# An antibody Fv against a DUF1922 domain-containing protein

The starting design was an antibody Fv that straddled two surfaces of its target, a DUF1922 domain-containing protein from Thermoprotei. The heavy chain (HC) paired with a strand edge, while the light chain (LC) lay mostly along a helix. All structures and binding effects here were computed, and would need confirming by experiment.

Target: MLVSARYRCVVCGRVFPKGQGIVLSYGDLTLSFHSSRCASRFFKSLVERVPREELKGYVKKIMEEYEEALSQREKARAKKI

Starting design: VH: DVQLKQSGPGLVQPSQSLSITCTVSGFSLTSYAVHWVRQSPGKGLEWLGVILPGGLIIYNAAFISRLTISKDNSKSQVFFKMNSLQANDTGIYYCGRSEGLKGMDYWGQGTSVTVSS VL: DIQMTQTTSSLSASLGDRVTISCRASQDGGVGANWYQQKPDGTVKLLIYYAAKLQSGVPSRFSGSGSGTDYSLTISNLEQEDIATYFCQQNGPFSVTFGGGTKLEIK

The two are predicted to dock like this:
């Protein structure tokens, strides 16, 4: 089979050329998505399978990071001009 | 003290491969992401990819066919290999770390790469 | 991908001046622009992240502002050591993009 610059979306099966889409590597696994929508569906499915206890520390850390980023954005907006 | 030290060849023949090792100290590769960025006169700063703490790698789609990023957490090393270099790949190549949503707070010293003809 | 545009490629100012460098994103990246300083020797430092948060160890004369797609870096009381090229940057979901840079020179 050709080993050229083509990828197949793991979510919808659509084939796309290199330089387009999203290609991630995880160990020996290649995760190819033709669109952000397909990537989001894949990661939603992944999160659905992980027990709450394994995720909650990461969820809390991510929430804290976005809370700080939002707070800083308000300060940045207030300083406009 | 946080450091990223880069090694690798500075002069590369056309169509050859470039390999750079980023050796880090003062932090764990299991807690921080490491990005690769290059700088060229014609294109400025260009992001090439990132290896995340958990081992997921995200590539700039324009480079995926010829770029491999990997790491060895126990050796505190991140590896960059790009194949089939051409003259327009001439530039300075950097590794840099990031935490979560923050920017790249520490950068390596840069590896100057010249693709001779 | 989010394109980042710095329309001013170079800027000349005097010591002690207040200088503002602008950056526009093609779309909002969610957490705001980051700002970097590259010295003539190639050394790169993070100055600002989350649009306005000052990185540890960065002098308070640096500040960031802006929202949505428009961001600015302000340097008050310009010093000789501020001769550098300044880059803005933003994250997309699966990509990172930088502005073209603004070279700051002191007369």
């Amino acid at each position: 089979m050709l080993v050229s610059a083509r990828y197949r979306c793991v979510v919808c099966g659509r084939v796309f050329p290199k330089g387009q889409g999203i290609v991630l590597s995880y160990g020996d696994l290649t995760l190819s998505f033709h669109s952000s929508r397909c990537a989001s569906r894949f990661f939603k499915s992944l999160v659905e399978r992980v027990p709450r206890e394994e995720l909650k520390g990461y969820v809390k850390k991510i929430m804290e990071e976005y809370e700080e980023a939002l707070s800083q954005r308000e300060k940045a907006r207030a300083k406009k001009i | 003290d946080v450091q990223l030290k880069q090694s690798g060849p500075g002069l590369v023949q056309p169509s050859q491969s470039l390999s750079i090792t980023c050796t880090v100290s003062g932090f764990s590769l299991t807690s921080y992401a490491v990005h690769w960025v290059r700088q060229s006169p014609g294109k400025g700063l260009e992001w090439l990819g990132v290896i995340l703490p958990g081992g997921l790698i995200i590539y700039n789609a324009a480079f995926i066919s010829r770029l491999t990023i990997s790491k060895d957490n126990s050796k505190s090393q991140v590896f960059f290999k790009m194949n089939s270099l051409q003259a327009n790949d001439t530039g300075i190549y950097y590794c840099g770390r990031s935490e979560g949503l923050k920017g790249m707070d520490y950068w390596g010293q840069g590896t100057s790469v010249t693709v001779s003809s | 991908d989010i394109q980042m545009t710095q329309t001013t490629s170079s800027l000349s100012a005097s010591l002690g001046d207040r200088v503002t460098i602008s950056c526009r994103a093609s779309q909002d990246g969610g957490v705001g622009a980051n700002w970097y300083q590259q010295k003539p020797d190639g050394t790169v430092k993070l100055l600002i992240y989350y649009a306005a948060k000052l990185q540890s160890g960065v002098p308070s004369r640096f500040s960031g502002s802006g929202s949505g797609t428009d961001y600015s870096l302000t340097i008050s009381n310009l010093e000789q050591e501020d001769i550098a090229t300044y880059f803005c940057q933003q994250n997309g979901p699966f990509s990172v993009t930088f502005g073209g840079g603004t070279k700051l020179e002191i007369k």

Numbering is sequential along each chain rather than by an antibody scheme. Binder residues are marked HC or LC, and unmarked ones belong to the target.

CDR-H2 ran alongside L24, S25 and Y26, and CDR-L3 covered a hydrophobic patch around I22. CDR-H3, CDR-L1, CDR-L2 and some LC framework followed the helix from E65 to K79. Each mutant was made from, and compared with, the best design so far, called the working design.

## CDR-L3 and the hydrophobic patch

The first edit was LC F94→Y, at a ring that packed against I22, L24, A39 and F43. Carrying it, the binder was predicted to bind about as well as the starting design, which stayed in place. The tyrosine kept I22, L24 and A39 but lost F43, suggesting that the patch could accommodate a hydroxyl without rewarding it.

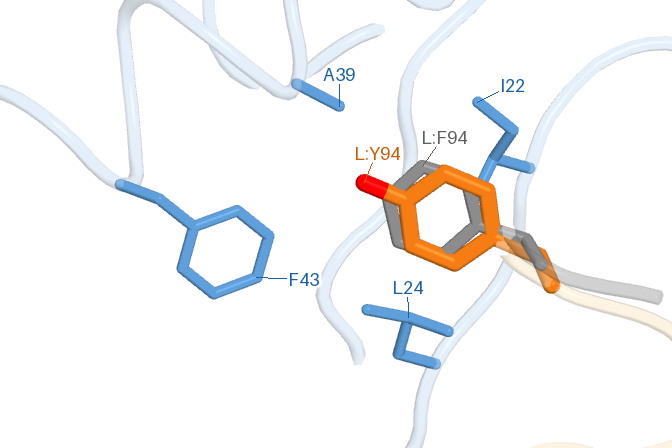
LC F94→Y beside I22, L24, A39 and F43, with the old side chain gray, the new one orange and target residues blue. The close-ups each come from a single predicted structure, whose polar contacts are dashed; the discussion ignores those that don't recur across predictions.

Next, LC F94→M came with HC Y59→V, where the tyrosine grazed V23 and S25, and LC G30→W, where the glycine made a backbone hydrogen bond to R73. For this mutant, predicted affinity declined. No reliable pose emerged, so the loss of either ring and the bulk of tryptophan all remained possible causes.

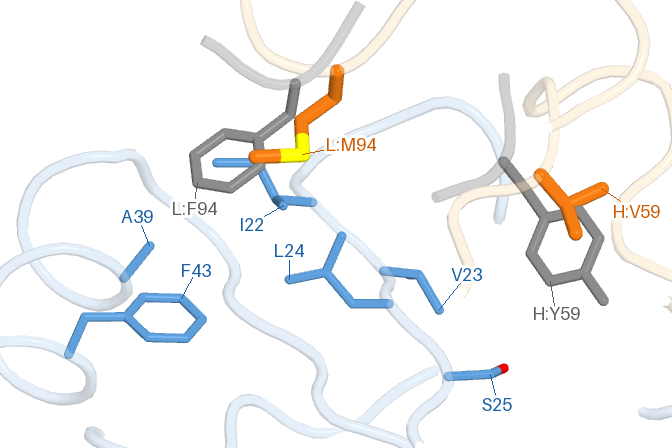
LC F94→M and HC Y59→V with target residues I22 to S25, A39 and F43.

LC F94→Y returned alongside LC G30→Q, at the R73 contact, and HC G54→S, at a glycine that brushed Y26. This mutant was expected to bind far less tightly. Its placement was uncertain, but since the tyrosine alone had been neutral, suspicion fell on the glycine replacements, which would restrict the loop backbones.

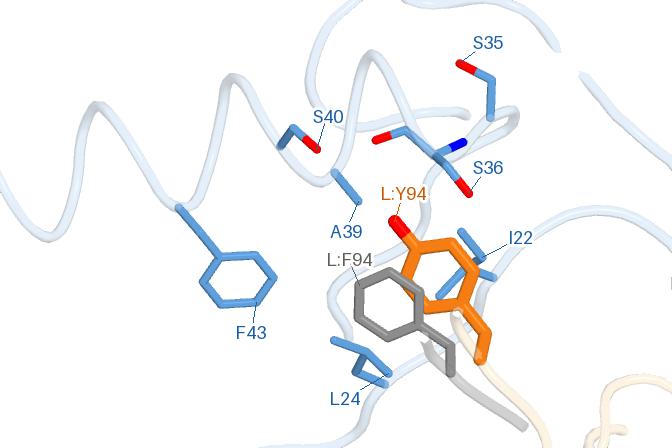
LC F94→Y near I22, L24, A39 and F43, with the mutant laid onto the earlier design's pose.

## The strand edge and the surrounding loops

HC L56→I changed a residue packed against L24 and Y26, and LC Y50→H changed one lying across E68, A69 and Q72. With both edits, the binder was predicted to bind much worse, and it had no dependable pose. Isoleucine branches earlier than leucine and histidine is smaller than tyrosine, so either could have spoiled a close fit.

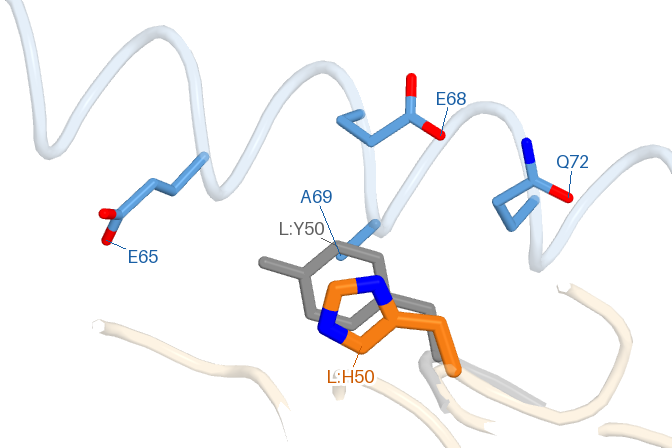
LC Y50→H beside E65, E68, A69 and Q72.

HC G54→L and HC L56→T altered the glycine near Y26 and the leucine against L24 and Y26. Computed affinity fell sharply, and the complex could not be modelled with confidence. Leucine may have crowded the turn, or threonine may have covered the hydrophobic strand residues too poorly.

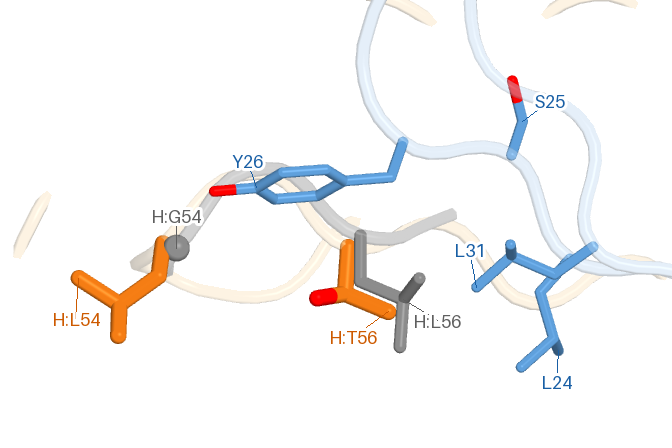
HC L56→T and HC G54→L near L24, S25, Y26 and L31, laid onto the earlier design's pose.

LC G30→Q and LC F94→Y, at the R73 contact and the hydrophobic patch, were then combined with LC A33→P, whose alanine had no steady target contact. This mutant was expected to bind far more tightly, and it became the working design.

LC Q30 kept the backbone bond, LC Y94 packed against I22 and L24, and LC S67 gained a hydrogen bond to K80. LC P33 stayed off the target but may have stiffened CDR-L1, though its share could not be isolated. The earlier loss with the same glutamine and tyrosine now pointed toward HC G54→S or the absence of proline.

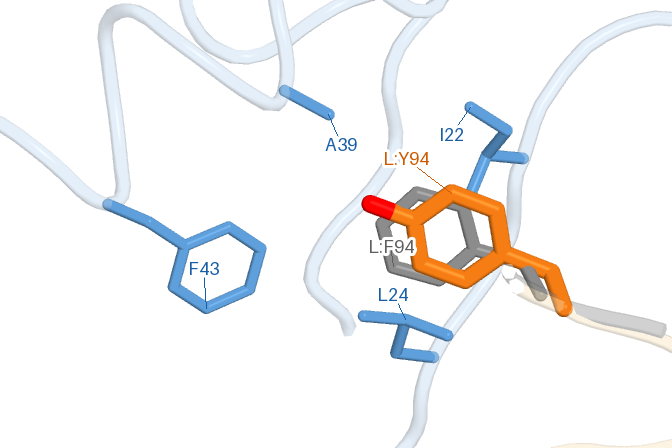
LC F94→Y with I22, L24, A39 and F43.

HC L52→A trimmed a CDR-H2 residue with no consistent target contact. Carrying this edit, the binder was predicted to bind better, so it was kept. The alanine made no contact either, leaving the gain unexplained, though a smaller side chain might have let the loop settle.

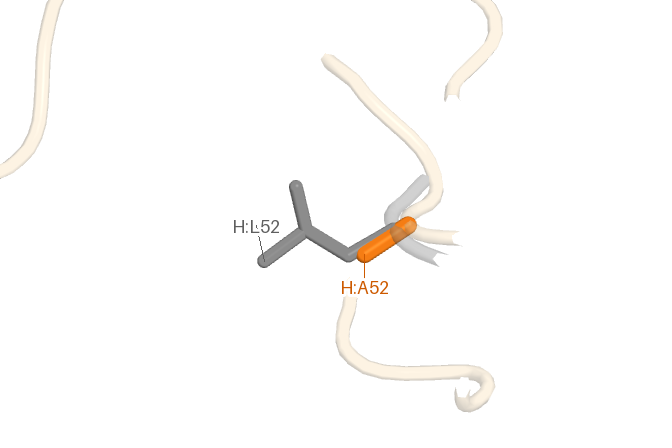
HC L52→A, with no target residue close enough to be drawn.

HC I57→P replaced the residue whose backbone paired with S25. It came with HC Y59→M, at a glancing S25 contact, and LC Y94→L, over I22 and L24. Predicted affinity dropped steeply, with no trustworthy pose. Proline lacks an amide hydrogen and suits strand pairing poorly, making it a plausible but unproven cause.

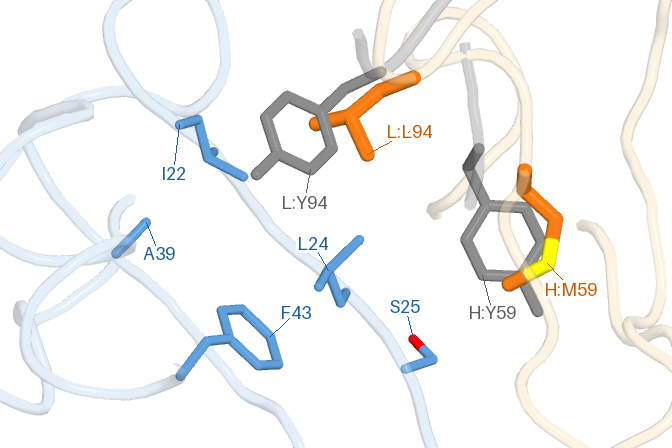
LC Y94→L and HC Y59→M with I22, L24, S25, A39 and F43.

The next mutant combined HC G55→S, lightly touching S25 and G27, LC V31→T, packed against Y66 and A69, and LC Y94→R, over I22 and L24. It was expected to bind much less tightly and found no convincing placement. Both LC edits put polar groups against largely nonpolar surfaces, which may have been costly.

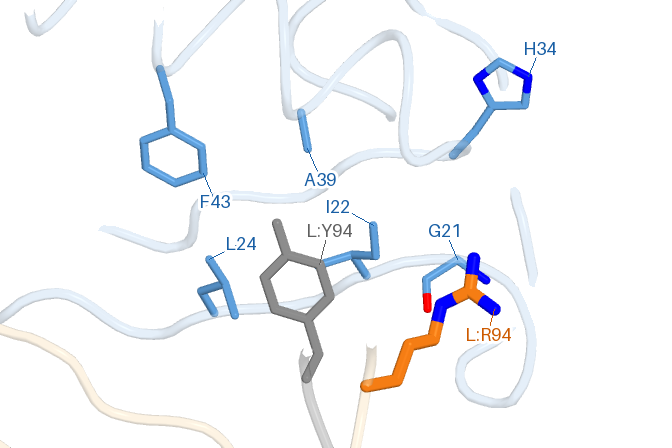
LC Y94→R near I22, L24, H34, A39 and F43, laid onto the earlier design's pose.

HC G54→V, near Y26, and HC I57→N, at the S25 pairing, were tried with LC K53→N, where the lysine had packing and a backbone hydrogen bond with Q72. With these edits, the binder was predicted to bind far worse, and its pose was unresolved. Every mutant replacing HC G54 had fared badly, hinting that the turn needed glycine, although that edit never came alone.

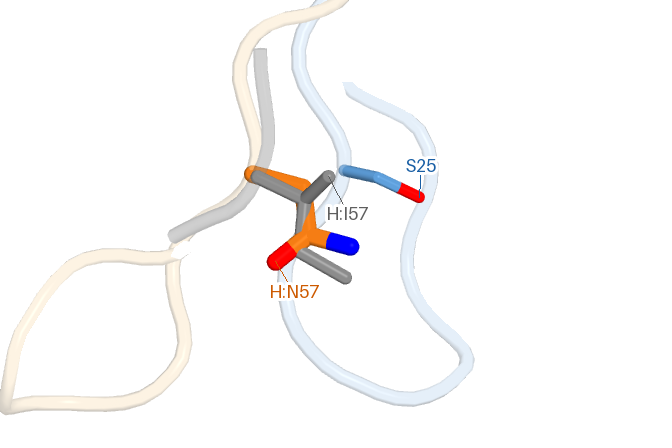
HC I57→N beside S25.

HC G55→E and HC I57→T changed the glycine skimming S25 and G27 and the isoleucine that packed and paired with S25. For this mutant, computed affinity improved, and both edits entered the working design.

HC T57 kept the backbone bond without the packing, and HC E55 only grazed S25, Y26 and G27. Threonine, like isoleucine, is β-branched and favors strands, which may have preserved the pairing. The contacts did not show which edit helped.

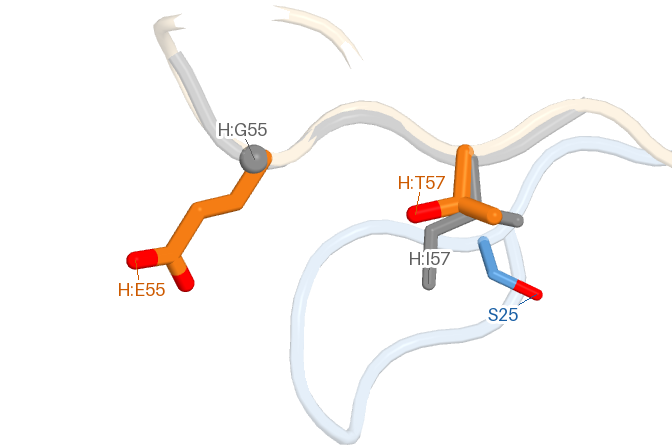
HC I57→T and HC G55→E beside S25.

## The helix face

HC E55→G and LC Q30→G restored the glycines by the strand and at R73, while HC E99→L replaced a glutamate that by now formed a salt bridge with K61. This mutant was expected to bind less tightly. Both glycines kept their predecessors' contacts, but the leucine made no steady contact. The lost charge pair was a likely contributor, possibly along with looser loops.

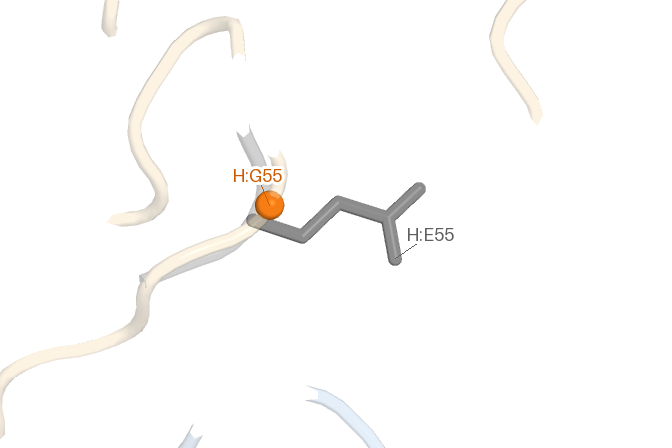
HC E55→G, with no target residue near enough to appear.

LC D28→Q altered the salt bridge partner of R73, LC Y50→S the ring over E68, A69 and Q72, and LC A52→W a small residue against K75 and A76. Carrying all three, the binder was predicted to bind much worse.

LC Q28 and LC S50 only brushed R73 and Q72, respectively. LC W52 hydrogen-bonded to Q72 and packed against it and K75. LC K53 traded Q72 for a salt bridge with E68, LC S65 lost K79, and HC T57 packed against S25. The new contacts apparently could not make up for the lost ones.

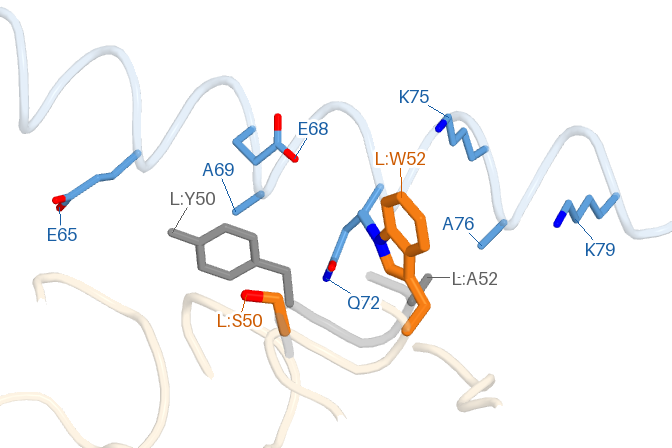
LC A52→W and LC Y50→S along the helix, including E68, A69, Q72, K75 and A76.

HC L101→I changed only the CDR-H3 leucine packed against E65 and Y66. Predicted affinity declined sharply, and no reliable pose remained. Because the two side chains are isomers, shape probably mattered here, with branching nearer the backbone disturbing the loop or its fit against Y66.

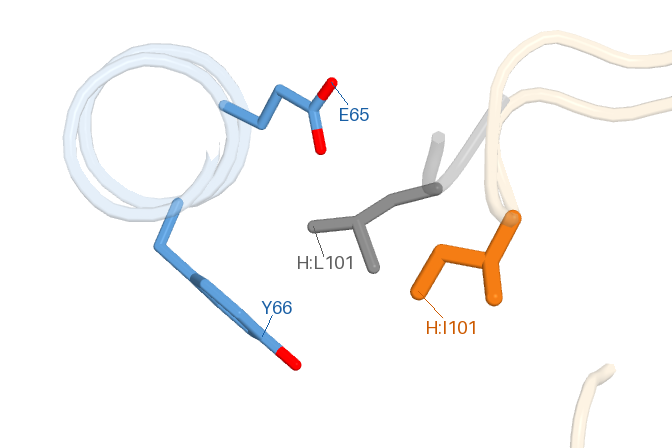
HC L101→I beside E65 and Y66, laid onto the earlier design's pose.

LC K53→L revisited the lysine at Q72. This mutant was expected to bind less tightly. The leucine packed against E68 and Q72, and HC T57 against S25, but the backbone bond with Q72 disappeared, as did the bond from LC S67 to K80. A long, positive side chain may have better suited this polar spot near acidic E68.

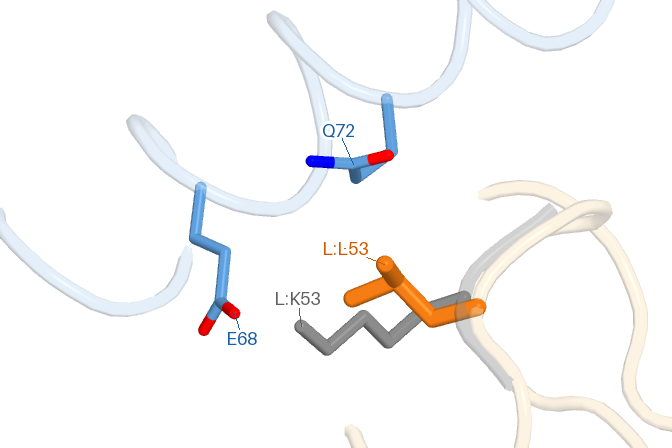
LC K53→L beside E68 and Q72.

HC L56→N, against L24 and Y26, and HC I58→V, against L24, came with LC A52→L, against K75 and A76. With these edits, the binder was predicted to bind far worse and could not be placed confidently. Thinner hydrophobic cover on the strand or extra bulk against the helix could each have been responsible.

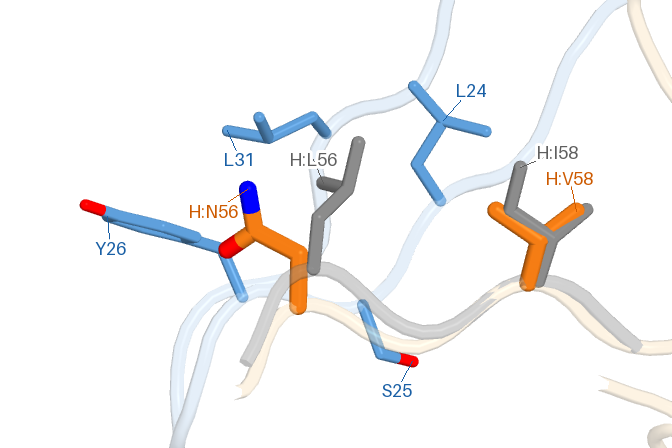
HC L56→N and HC I58→V near L24, S25, Y26 and L31, laid onto the earlier design's pose.

LC Y50→N replaced the ring spanning E68, A69 and Q72. For this mutant, computed affinity fell steeply. Asparagine packed only against Q72, suggesting that a broad ring was needed to cover the helix around small A69. The histidine and serine mutants fit the same reading.

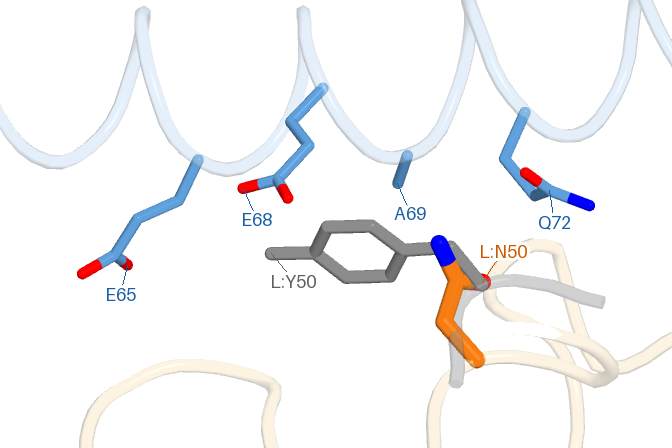
LC Y50→N beside E65, E68, A69 and Q72.

## The interface as a whole

The best design carried HC L52→A, HC G55→E, HC I57→T, LC G30→Q, LC A33→P and LC F94→Y. It was predicted to bind far better than the start, with a confidently modelled interface.

Final design: VH: DVQLKQSGPGLVQPSQSLSITCTVSGFSLTSYAVHWVRQSPGKGLEWLGVIAPGELTIYNAAFISRLTISKDNSKSQVFFKMNSLQANDTGIYYCGRSEGLKGMDYWGQGTSVTVSS VL: DIQMTQTTSSLSASLGDRVTISCRASQDGQVGPNWYQQKPDGTVKLLIYYAAKLQSGVPSRFSGSGSGTDYSLTISNLEQEDIATYFCQQNGPYSVTFGGGTKLEIK

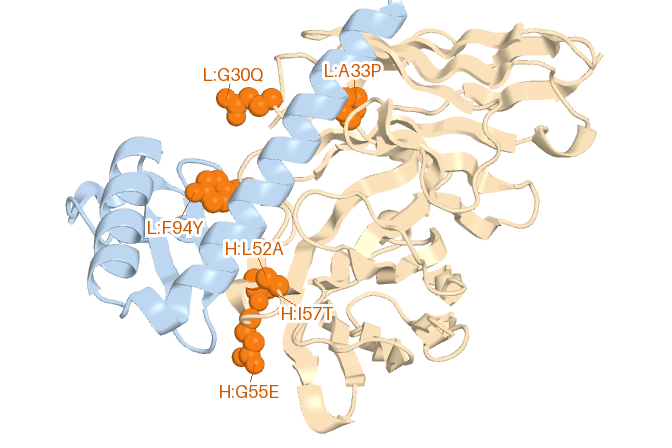
The final complex, with the target pale blue, the binder pale orange and side chains that differ from the start as orange spheres.

On the helix, the predictions favored a large aromatic at LC 50, leucine at HC 101 and lysine at LC 53, each supported by a single-edit mutant. Combined edits gave weaker support for acids at HC 99 and LC 28, facing K61 and R73, and for compact nonpolar residues at LC 31 and LC 52.

On the strand, they favored hydrophobic HC L56 and HC I58 over L24, a β-branched residue at HC 57 pairing with S25, and an aromatic at LC 94 over I22 and L24. Just behind the contacts, alanine did better than leucine at HC 52, and LC P33 belonged to the most improved mutant.

The predictions argued against shrinking LC Y50 or treating isoleucine as interchangeable with leucine at HC 101. More tentatively, they discouraged replacing HC G54, putting proline in the paired strand, enlarging LC A52 or removing the charge pairs.